# Changing a minibinder against a DUF6894 domain-containing protein, mutation by mutation

The target is a DUF6894 domain-containing protein from the Rhizobium/Agrobacterium group.

Target sequence: MPHYFFHLITADGTERDDEGINFPDLEKAKADAQSSLSEMASDDMAGGRATKYKGVEIADSQGNVVAKVNVNNSVN

Starting binder, the first parent sequence: QFFLNEREMSSLFRKVVINKIQRYLEDNPDKVDSEEFKEERIEQLRELAISRGYKPDDEFFKEQYDFLKNQ

Predicted structure:
């Protein structure tokens, strides 16, 4: 099963994912990243806080960035 | 195997959990010391993890809850 790394983008830089996680394919990994970003952004908004995590760079096991997901679904 | 998978909670999902606990406490400042409230919220975190195809990490939920309520 393919292994992906979800590197989180913040205003202060990138928080690296050194563990990674398996997904059946990239589309499943992208969907999970989008759901996670959306949920955190919704909770931040409800709490009166600025959105902390702006997006995710999804990398494969070779270190190649294979997708980029933004909280507003825009290129970062 | 579940239809949603039974994998360990990812680093990203662990941040979702932390952020969710933060909101629970912010929305309910009068219940921060309620053990009943804590147990109910941990059950919600378990349900969220399962719905996302993750195996719940109860120890992580308890540790993060206790850490955040004492800030």
């Amino acid at each position: 099963m393919p292994h992906y790394f979800f590197h989180l983008i913040t205003a202060d830089g990138t928080e690296r994912d050194d563990e990674g996680i398996n997904f059946p394919d990239l589309e499943k990994a992208k969907a999970d990243a989008q759901s996670s970003l959306s949920e955190m952004a919704s909770d931040d908004m409800a709490g009166g806080r600025a959105t902390k995590y702006k997006g995710v760079e999804i990398a494969d096991s070779q270190g190649n960035v294979v997708a980029k997901v933004n909280v507003n679904n825009s290129v970062n | 195997q579940f239809f949603l998978n039974e994998r360990e909670m990812s680093s990203l999902f662990r941040k979702v959990v932390i952020n969710k606990i933060q909101r629970y406490l912010e929305d309910n400042p009068d219940k921060v010391d309620s053990e009943e409230f804590k147990e109910e919220r941990i059950e919600q975190l378990r349900e969220l993890a399962i719905s996302r195809g993750y195996k719940p990490d109860d120890e992580f939920f308890k540790e993060q809850y206790d850490f955040l309520k004492n800030q």

Every structure here is a computer model, and every reported effect on binding comes from a computed interface score, not an experiment.

## 1. Asn19Asp

Asn19 sits on the binder's first helix. In the parent sequence it lay against the target's Met40, hydrogen-bonded to that residue's backbone, and formed another hydrogen bond with the target's Asp44. This variant replaced it with aspartate, which is similar in size but negatively charged.

When Asn19Asp was introduced into the parent sequence, predicted binding to the target declined sharply, so the parent stayed as it was. In the model, Asp19 still rested against Met40, but both hydrogen bonds were gone and its charge sat close to that of Asp44. Repulsion between the two acids is the likely reason.

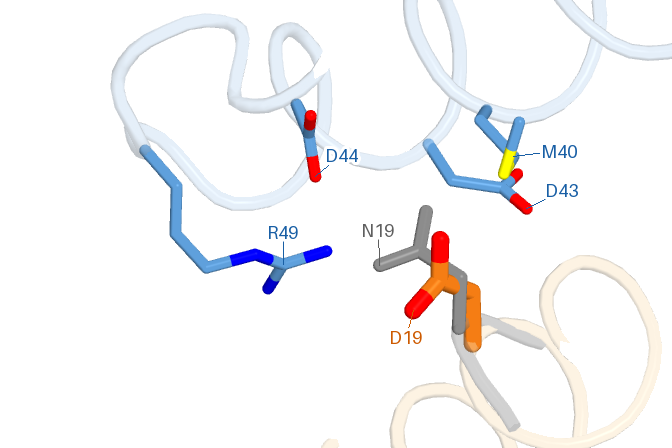
Close-up of Asn19Asp, with the old side chain in gray, the new one in orange, and the target's Met40, Asp43, Asp44 and Arg49 in blue. These views use one predicted model apiece and draw its polar contacts as dashes; the text follows the consensus of the predictions, so the two can differ.

## 2. Ser11Arg

Ser11, near the start of the binder's first helix, made only glancing contact with the target's Asp17 and Glu19. The mutation put a long, positively charged arginine in its place.

In this binder, Ser11Arg boosted predicted binding, and the mutation was carried forward into a new parent sequence. The modelled Arg11 formed a salt bridge with the target's Asp18 and lay against Glu19. This stretch of the target is rich in acids, so a positive charge probably suits it better than a short, neutral serine.

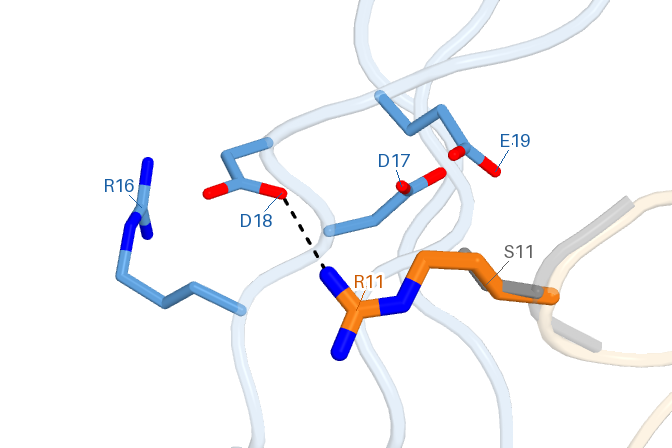
Close-up of Ser11Arg, with the target's Arg16, Asp17, Asp18 and Glu19.

## 3. Asn19Ser/Asp27Glu/Asp58Glu/Phe60Tyr

This variant returned to position 19, now with serine, and added three more mutations. Asn19 still had its contact with the target's Met40 and its hydrogen bonds to the Met40 backbone and Asp44. Asp27, further along the same helix, had no steady target contact, nor did Asp58 and Phe60 on the third helix.

Together, the four mutations strengthened predicted binding to the target, and all were carried forward alongside Ser11Arg. Ser19 touched the target's Met40 and Asp43 and hydrogen-bonded to Asp43. Glu27 came just within reach of Ala46, while Glu58 and Tyr60 stayed clear of the target. Elsewhere, the binder's Arg11 gained contact with Asp17 and its Lys20 with Asp43, while Lys15 lost a hydrogen bond to Tyr53. Serine is small, polar and uncharged, so it may fit beside Asp43 without repulsion, but the gain cannot be assigned to any one mutation.

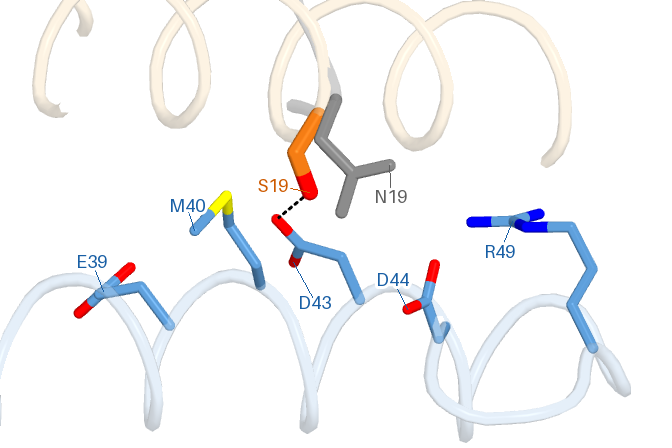
Close-up of Asn19Ser, with the target's Glu39, Met40, Asp43, Asp44 and Arg49.

## 4. Arg7Leu/Ser19Ala/Lys20Gln/Glu27Asn

Arg7, in the loop before the first helix, lay against the target's Ile21 and Phe23. Ser19 contacted Met40 and Asp43, with a hydrogen bond to Asp43. Lys20 touched Glu39 and Asp43 and formed a salt bridge with Asp43, while Glu27 only grazed Ala46. This variant changed all four, removing the charge at positions 7, 20 and 27.

When these mutations were introduced into the parent sequence, predicted binding declined severely, and none was kept. The model did not settle on a reliable placement for the binder, so its new contacts cannot be read. Losing positive charge opposite the target's acids may have contributed, but the four effects cannot be separated.

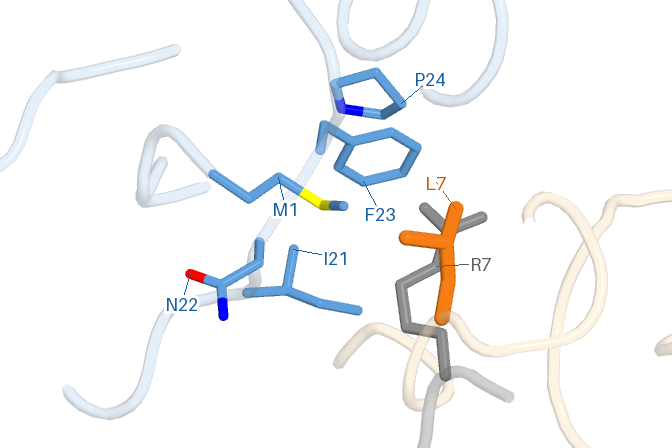
Close-up of Arg7Leu, with the target's Met1, Ile21, Asn22, Phe23 and Pro24.

## 5. Gln22Lys

Gln22, on the binder's first helix, rested against the target's Arg49. The mutation swapped this neutral side chain for a positively charged one.

In this binder, Gln22Lys did not noticeably alter predicted binding, and the parent sequence was retained. Lys22 had no steady contact with the target, perhaps because two positive charges have little reason to approach each other. The glutamine's contact with Arg49 therefore seems to have contributed little.

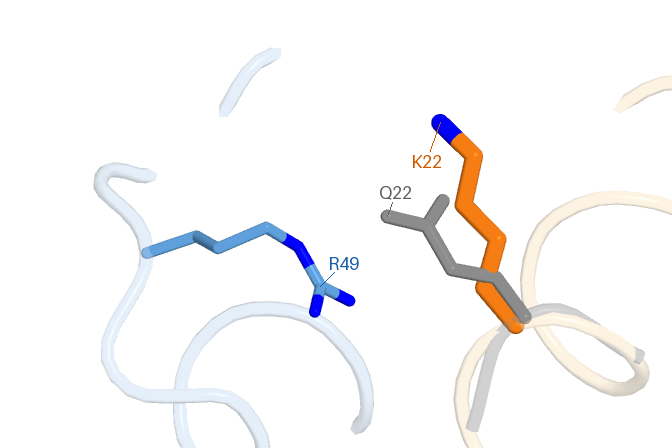
Close-up of Gln22Lys, with the target's Arg49.

## 6. Arg7Tyr/Glu8Ala/Leu12Phe/Glu26Gln

Arg7 contacted the target's Ile21 and Phe23, and its loop neighbour Glu8 just reached Ile21. On the first helix, Leu12 nestled among Phe6, Leu8, Ala33 and Ser36, while Glu26 formed a salt bridge with Arg49. This variant mutated all four.

The combination greatly weakened predicted binding to the target and was dropped. Tyr7 moved to the target's Met1 and Pro24, while Ala8 still only skimmed Ile21. Phe12 kept Phe6, Leu8 and Ser36, lost Ala33, and reached Leu37, Met40, Tyr53 and Val56. Gln26 made just slight contact with Gly47 and Arg49. Neutral glutamine cannot form the salt bridge that glutamate did, which may be part of the loss, but this variant alone cannot show which mutation mattered most.

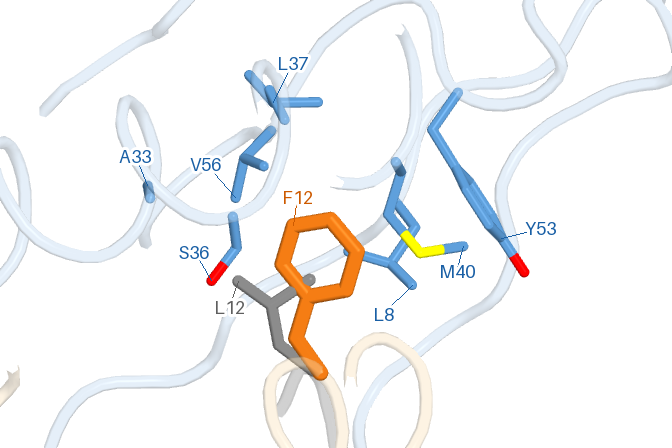
Close-up of Leu12Phe, with the target's Leu8, Ala33, Ser36, Leu37, Met40, Tyr53 and Val56.

## 7. Arg23Phe

Arg23, on the binder's first helix, lay against the target's Asp43 and Ala46 and formed a salt bridge with Asp43. Phenylalanine is also large, but has no charge.

When Arg23Phe was introduced into the parent sequence, predicted binding declined, and Arg23 was kept. Phe23 still touched both Asp43 and Ala46, but the salt bridge was gone. The likely reason is that an aromatic ring can fill space beside Asp43 without answering its negative charge.

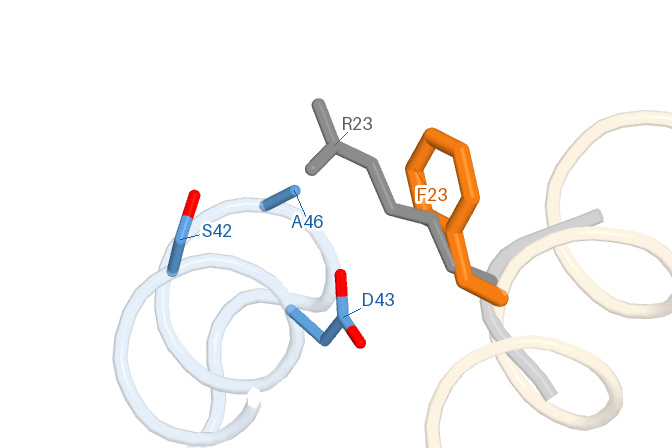
Close-up of Arg23Phe, with the target's Ser42, Asp43 and Ala46.

## 8. Val32Ala

Val32 lies in a loop of the binder and had no steady contact with the target. The mutation trimmed it to a smaller nonpolar side chain.

In this binder, Val32Ala left predicted binding about the same, and it was not carried forward. Ala32 also stayed clear of the target. The binder's Arg11 lost its contact with Asp17 in this model, with no evident cost. A modest change in size away from the interface would be expected to have little direct effect.

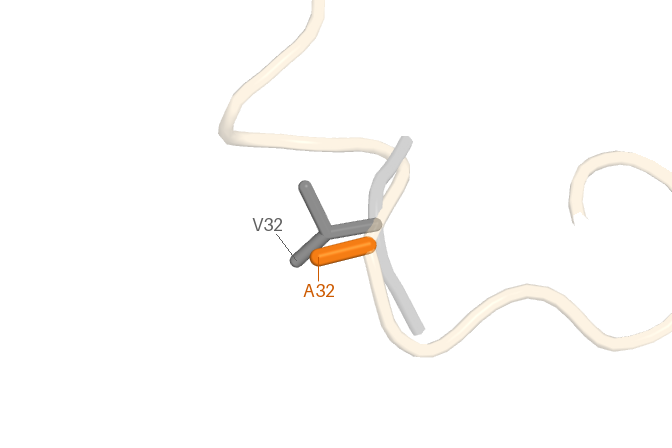
Close-up of Val32Ala, with no target residue close enough to be drawn.

## 9. Glu63Lys

Glu63, on the binder's third helix, had no steady target contact. Lysine reversed its charge from negative to positive.

Glu63Lys left predicted binding to the target essentially unchanged, and the parent sequence stayed in place. Lys63 made no steady contact either, and Arg11 again lost its contact with the target's Asp17. The new charge was probably too far from the target to matter much.

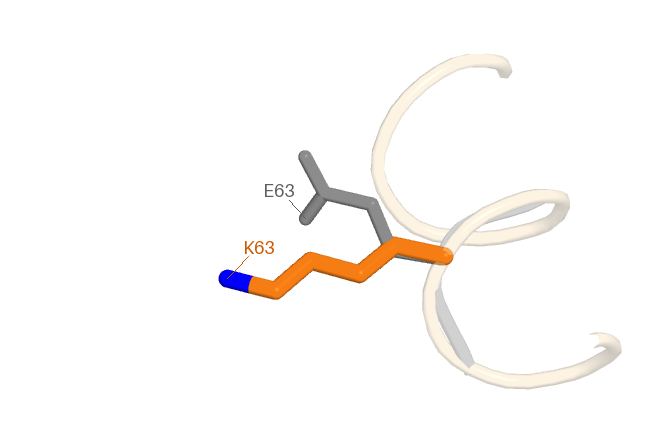
Close-up of Glu63Lys, with no target residue close enough to be drawn.

## 10. Glu8Pro

Glu8, in the loop before the binder's first helix, made only marginal contact with the target's Ile21. Proline removed its charge and is a more rigid residue.

When Glu8Pro was introduced into the parent sequence, predicted binding held steady, and the mutation was not adopted. Pro8 met Ile21 just as lightly. The binder's Tyr54 lost some contact with the target's Asp32. Glu8's charge had no partner on the target, which may be why removing it cost little.

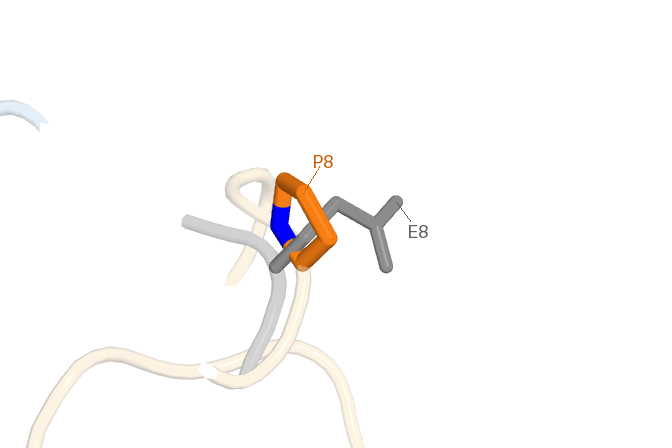
Close-up of Glu8Pro, with no target residue close enough to be drawn.

## 11. Ser51Lys

Ser51 sits on the binder's second helix, next to the interface residue Arg52, but had no steady target contact itself. The mutation introduced a long, positively charged side chain.

In this binder, Ser51Lys did not appreciably alter predicted binding, and Ser51 was retained. Lys51 found no steady partner on the target. Positive charge seems to help only where it can reach an acid.

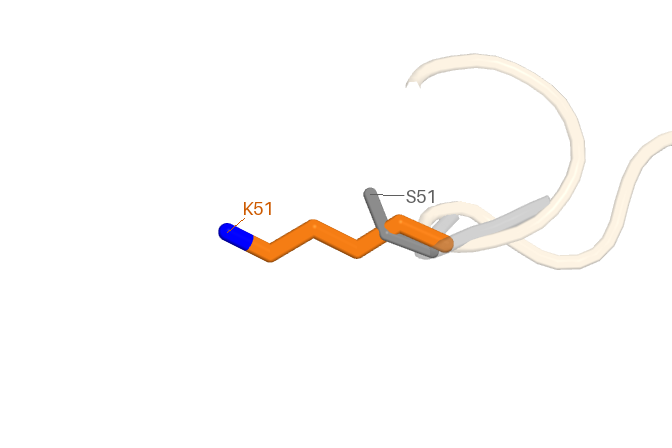
Close-up of Ser51Lys, with no target residue close enough to be drawn.

## 12. Arg7Lys/Arg11Ser/Ser19Tyr/Gln22Arg

This variant changed Arg7, which touched the target's Ile21 and Phe23, and Arg11, which contacted Asp17 and Glu19 and now formed its salt bridge with Glu19. It also changed Ser19, with its Met40 and Asp43 contacts and hydrogen bond to Asp43, and Gln22, which lay against Arg49.

The four mutations weakened predicted binding to the target, so none was carried forward. Lys7 kept the contacts of Arg7, while Ser11 kept only a hydrogen bond to Glu19. Tyr19 spread across Met40, Asp43, Asp44 and Tyr53. Arg22 formed a salt bridge with Asp44, but sat close to the like charge of Arg49. Losing the positive charge at position 11 is a plausible contributor, though the variant does not isolate it.

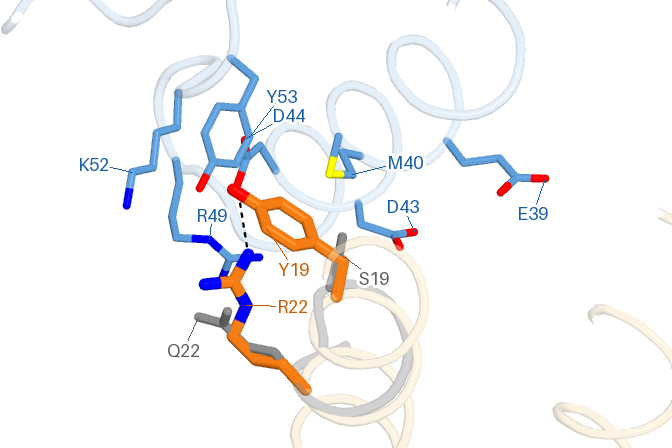
Close-up of Ser19Tyr and Gln22Arg, with the target's Glu39, Met40, Asp43, Asp44, Arg49, Lys52 and Tyr53.

## 13. Arg41Val

Arg41, on the binder's second helix, had no steady contact with the target. Valine replaced its long, charged side chain with a short nonpolar one.

When Arg41Val was introduced into the parent sequence, predicted binding stayed about the same, and Arg41 remained. Val41 had no steady target contact either. With no acid in reach, this arginine's charge probably did little for the interface.

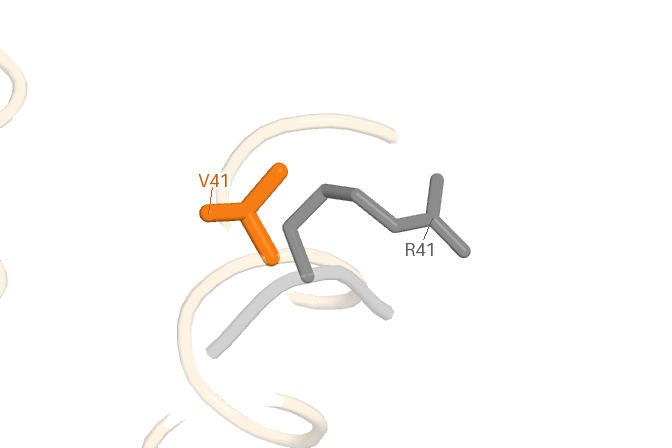
Close-up of Arg41Val, with no target residue close enough to be drawn.

## 14. Arg7Tyr

This variant tested Arg7Tyr by itself. Arg7 lay against the target's Ile21 and Phe23 from the loop before the first helix.

In this binder, Arg7Tyr greatly reduced predicted binding, and Arg7 was kept. Tyr7 turned to the target's Met1 and Pro24. The binder's Tyr54 gained contact with Phe23, but Ser19 lost Met40 and Arg52 lost its hydrogen bond to the Asp32 backbone. These shifts suggest that the tyrosine disturbed contacts beyond its own, although they do not fully explain so large a drop. The same mutation could account for much of the loss when it was combined with Glu8Ala, Leu12Phe and Glu26Gln.

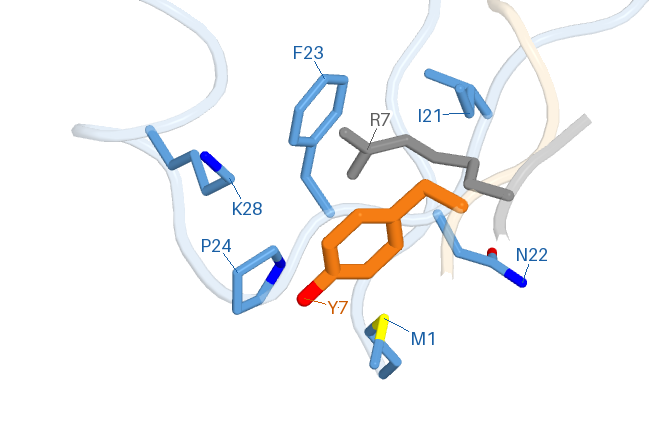
Close-up of Arg7Tyr, with the target's Met1, Ile21, Asn22, Phe23, Pro24 and Lys28.

## 15. Phe2Gln/Arg11Tyr/Arg23His/Arg52Tyr

Phe2, near the start of the binder, had no steady target contact. Arg11 and Arg23 formed salt bridges with the target's Glu19 and Asp43. Arg52, on the second helix, paired with Asp32, hydrogen-bonded to its backbone, and also hydrogen-bonded to Ser36. All four were mutated.

This combination weakened predicted binding to the target by a large margin, and the parent sequence was kept. The binder also took up a different pose. There, Tyr11 touched Phe6, Asp17, Gly20 and Ile21, with hydrogen bonds to Asp17 and the Gly20 backbone. Tyr52 met Met40, Asp43 and Asp44, hydrogen-bonding to Asp44, while Gln2 and His23 had no steady contact. The loss of arginine salt bridges may have destabilized the original arrangement, but no single mutation can be blamed.

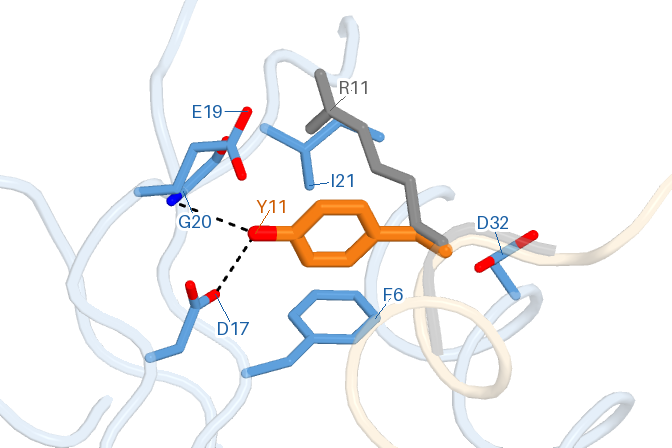
Close-up of Arg11Tyr, with the old binder laid onto the new pose and the target's Phe6, Asp17, Glu19, Gly20, Ile21 and Asp32.

## 16. Phe2Lys/Arg11Thr/Leu12Ile/Gln22Arg

Here Phe2, which had no steady contact, was changed along with three residues of the first helix. Arg11 paired with the target's Glu19 and touched Asp17, Leu12 sat among Phe6, Leu8, Ala33 and Ser36, and Gln22 lay against Arg49.

When the four mutations were introduced into the parent sequence, predicted binding declined, and all were set aside. Lys2 remained without a steady partner. Thr11 had only faint contact with Asp17 and Glu19, Ile12 lost Ala33 but kept its other neighbours, and Arg22 hardly met Arg49. The missing charge at position 11 is again a plausible factor, though not an isolated one.

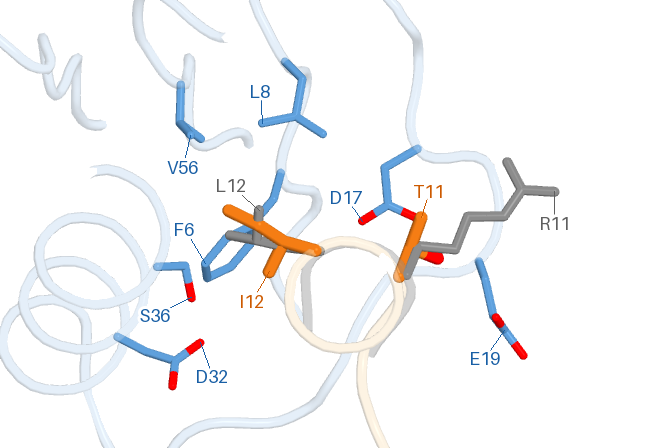
Close-up of Leu12Ile and Arg11Thr, with the target's Phe6, Leu8, Asp17, Glu19, Asp32, Ser36 and Val56.

## 17. Phe2Ile/Ser10Met/Arg11His/Arg23Tyr

Phe2 had no steady contact, and Ser10, in the loop before the first helix, touched the target's Ile21. Arg11 and Arg23 held their salt bridges with Glu19 and Asp43. This variant mutated all four.

In this binder, the combination strongly reduced predicted binding and was not kept. Met10 touched Phe6 as well as Ile21, but His11 only brushed Arg16 and Asp17. Tyr23 kept contact with Asp43 and Ala46 without a salt bridge, and Ile2 made no steady contact. Arg52 lost its hydrogen bond to the Asp32 backbone, and Tyr54 lost its contact and hydrogen bond with Asp32. The added nonpolar contact probably did not make up for the lost polar ones.

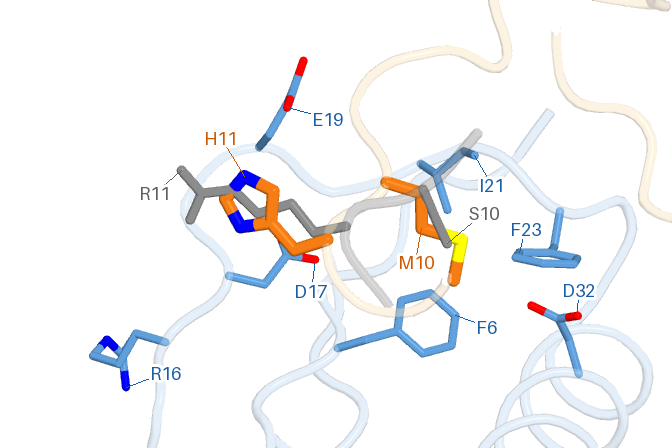
Close-up of Arg11His and Ser10Met, with the target's Phe6, Arg16, Asp17, Glu19, Ile21, Phe23 and Asp32.

## 18. Lys20Phe/Arg23Asp/Glu27Arg/Arg52Met

Lys20 and Arg23 both formed salt bridges with the target's Asp43, and Arg52 formed one with Asp32. Glu27 had only slight contact with Ala46. The variant replaced the first three with uncharged or negative side chains and made position 27 positive.

The four mutations weakened predicted binding to the target severely, and the parent sequence was unchanged. No dependable pose emerged, so no new contacts can be described. Asp23 would bring a negative charge towards Asp43, a likely source of repulsion, but the contributions of the four cannot be told apart.

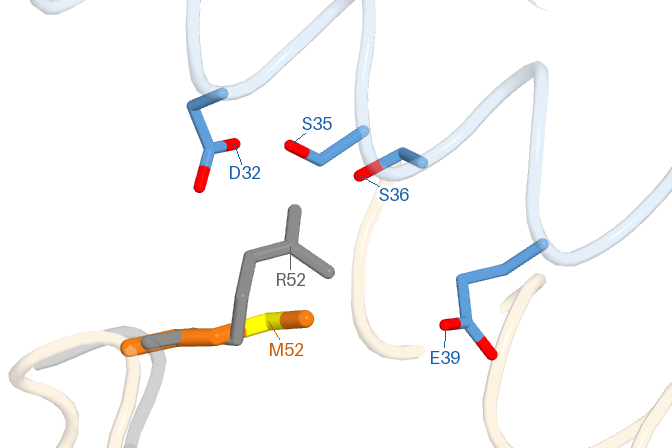
Close-up of Arg52Met, with the variant laid onto the earlier design's pose and the target's Asp32, Ser35, Ser36 and Glu39.

## The best design

The best design carried Ser11Arg, Asn19Ser, Asp27Glu, Asp58Glu and Phe60Tyr. Its predicted binding was far better than that of the starting binder.

Final binder sequence: QFFLNEREMSRLFRKVVISKIQRYLEENPDKVDSEEFKEERIEQLRELAISRGYKPDEEYFKEQYDFLKNQ

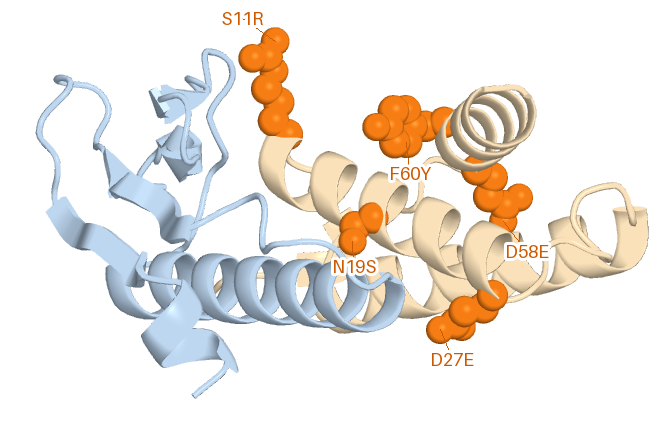
The whole final complex, with the target in pale blue, the binder in pale orange, and the side chains that differ from the start as orange spheres.

## What this target wants from a binder

The predictions favor a first helix with positive side chains facing the target's acids. Arg11 has the clearest support: adding it alone helped, and every variant that removed it fared worse, though always alongside other mutations. Arg23 should stay positive, since phenylalanine lost ground even while keeping its contacts. Lys20, near Asp43, and Arg52, near Asp32, look valuable too, but were changed only in groups. Arg14 and Lys15 also pair with acids, Glu19 and Glu15, but were never tested.

Position 19 favors a small, polar, uncharged residue. Aspartate was clearly unfavorable there, while serine came with a gain shared by other mutations. Leu12 fills a mostly nonpolar site formed by Phe6, Leu8, Ala33 and Ser36, and neither phenylalanine nor isoleucine appeared in a better variant, though neither was tested alone. Arg7 should not become tyrosine. Lysine preserved its contacts, but only within a weaker combination. Glu26 suits the target's Arg49 by charge, though its value was not isolated.

The main things to avoid are negative charge near Asp43 and Asp44, and trading a salt bridge for an aromatic or nonpolar contact. Positions 8, 22, 32, 41, 51 and 63 each tolerated the single mutation tried there, so they offer room for changes made for other reasons, but the mutations tried there brought no clear gain in predicted binding.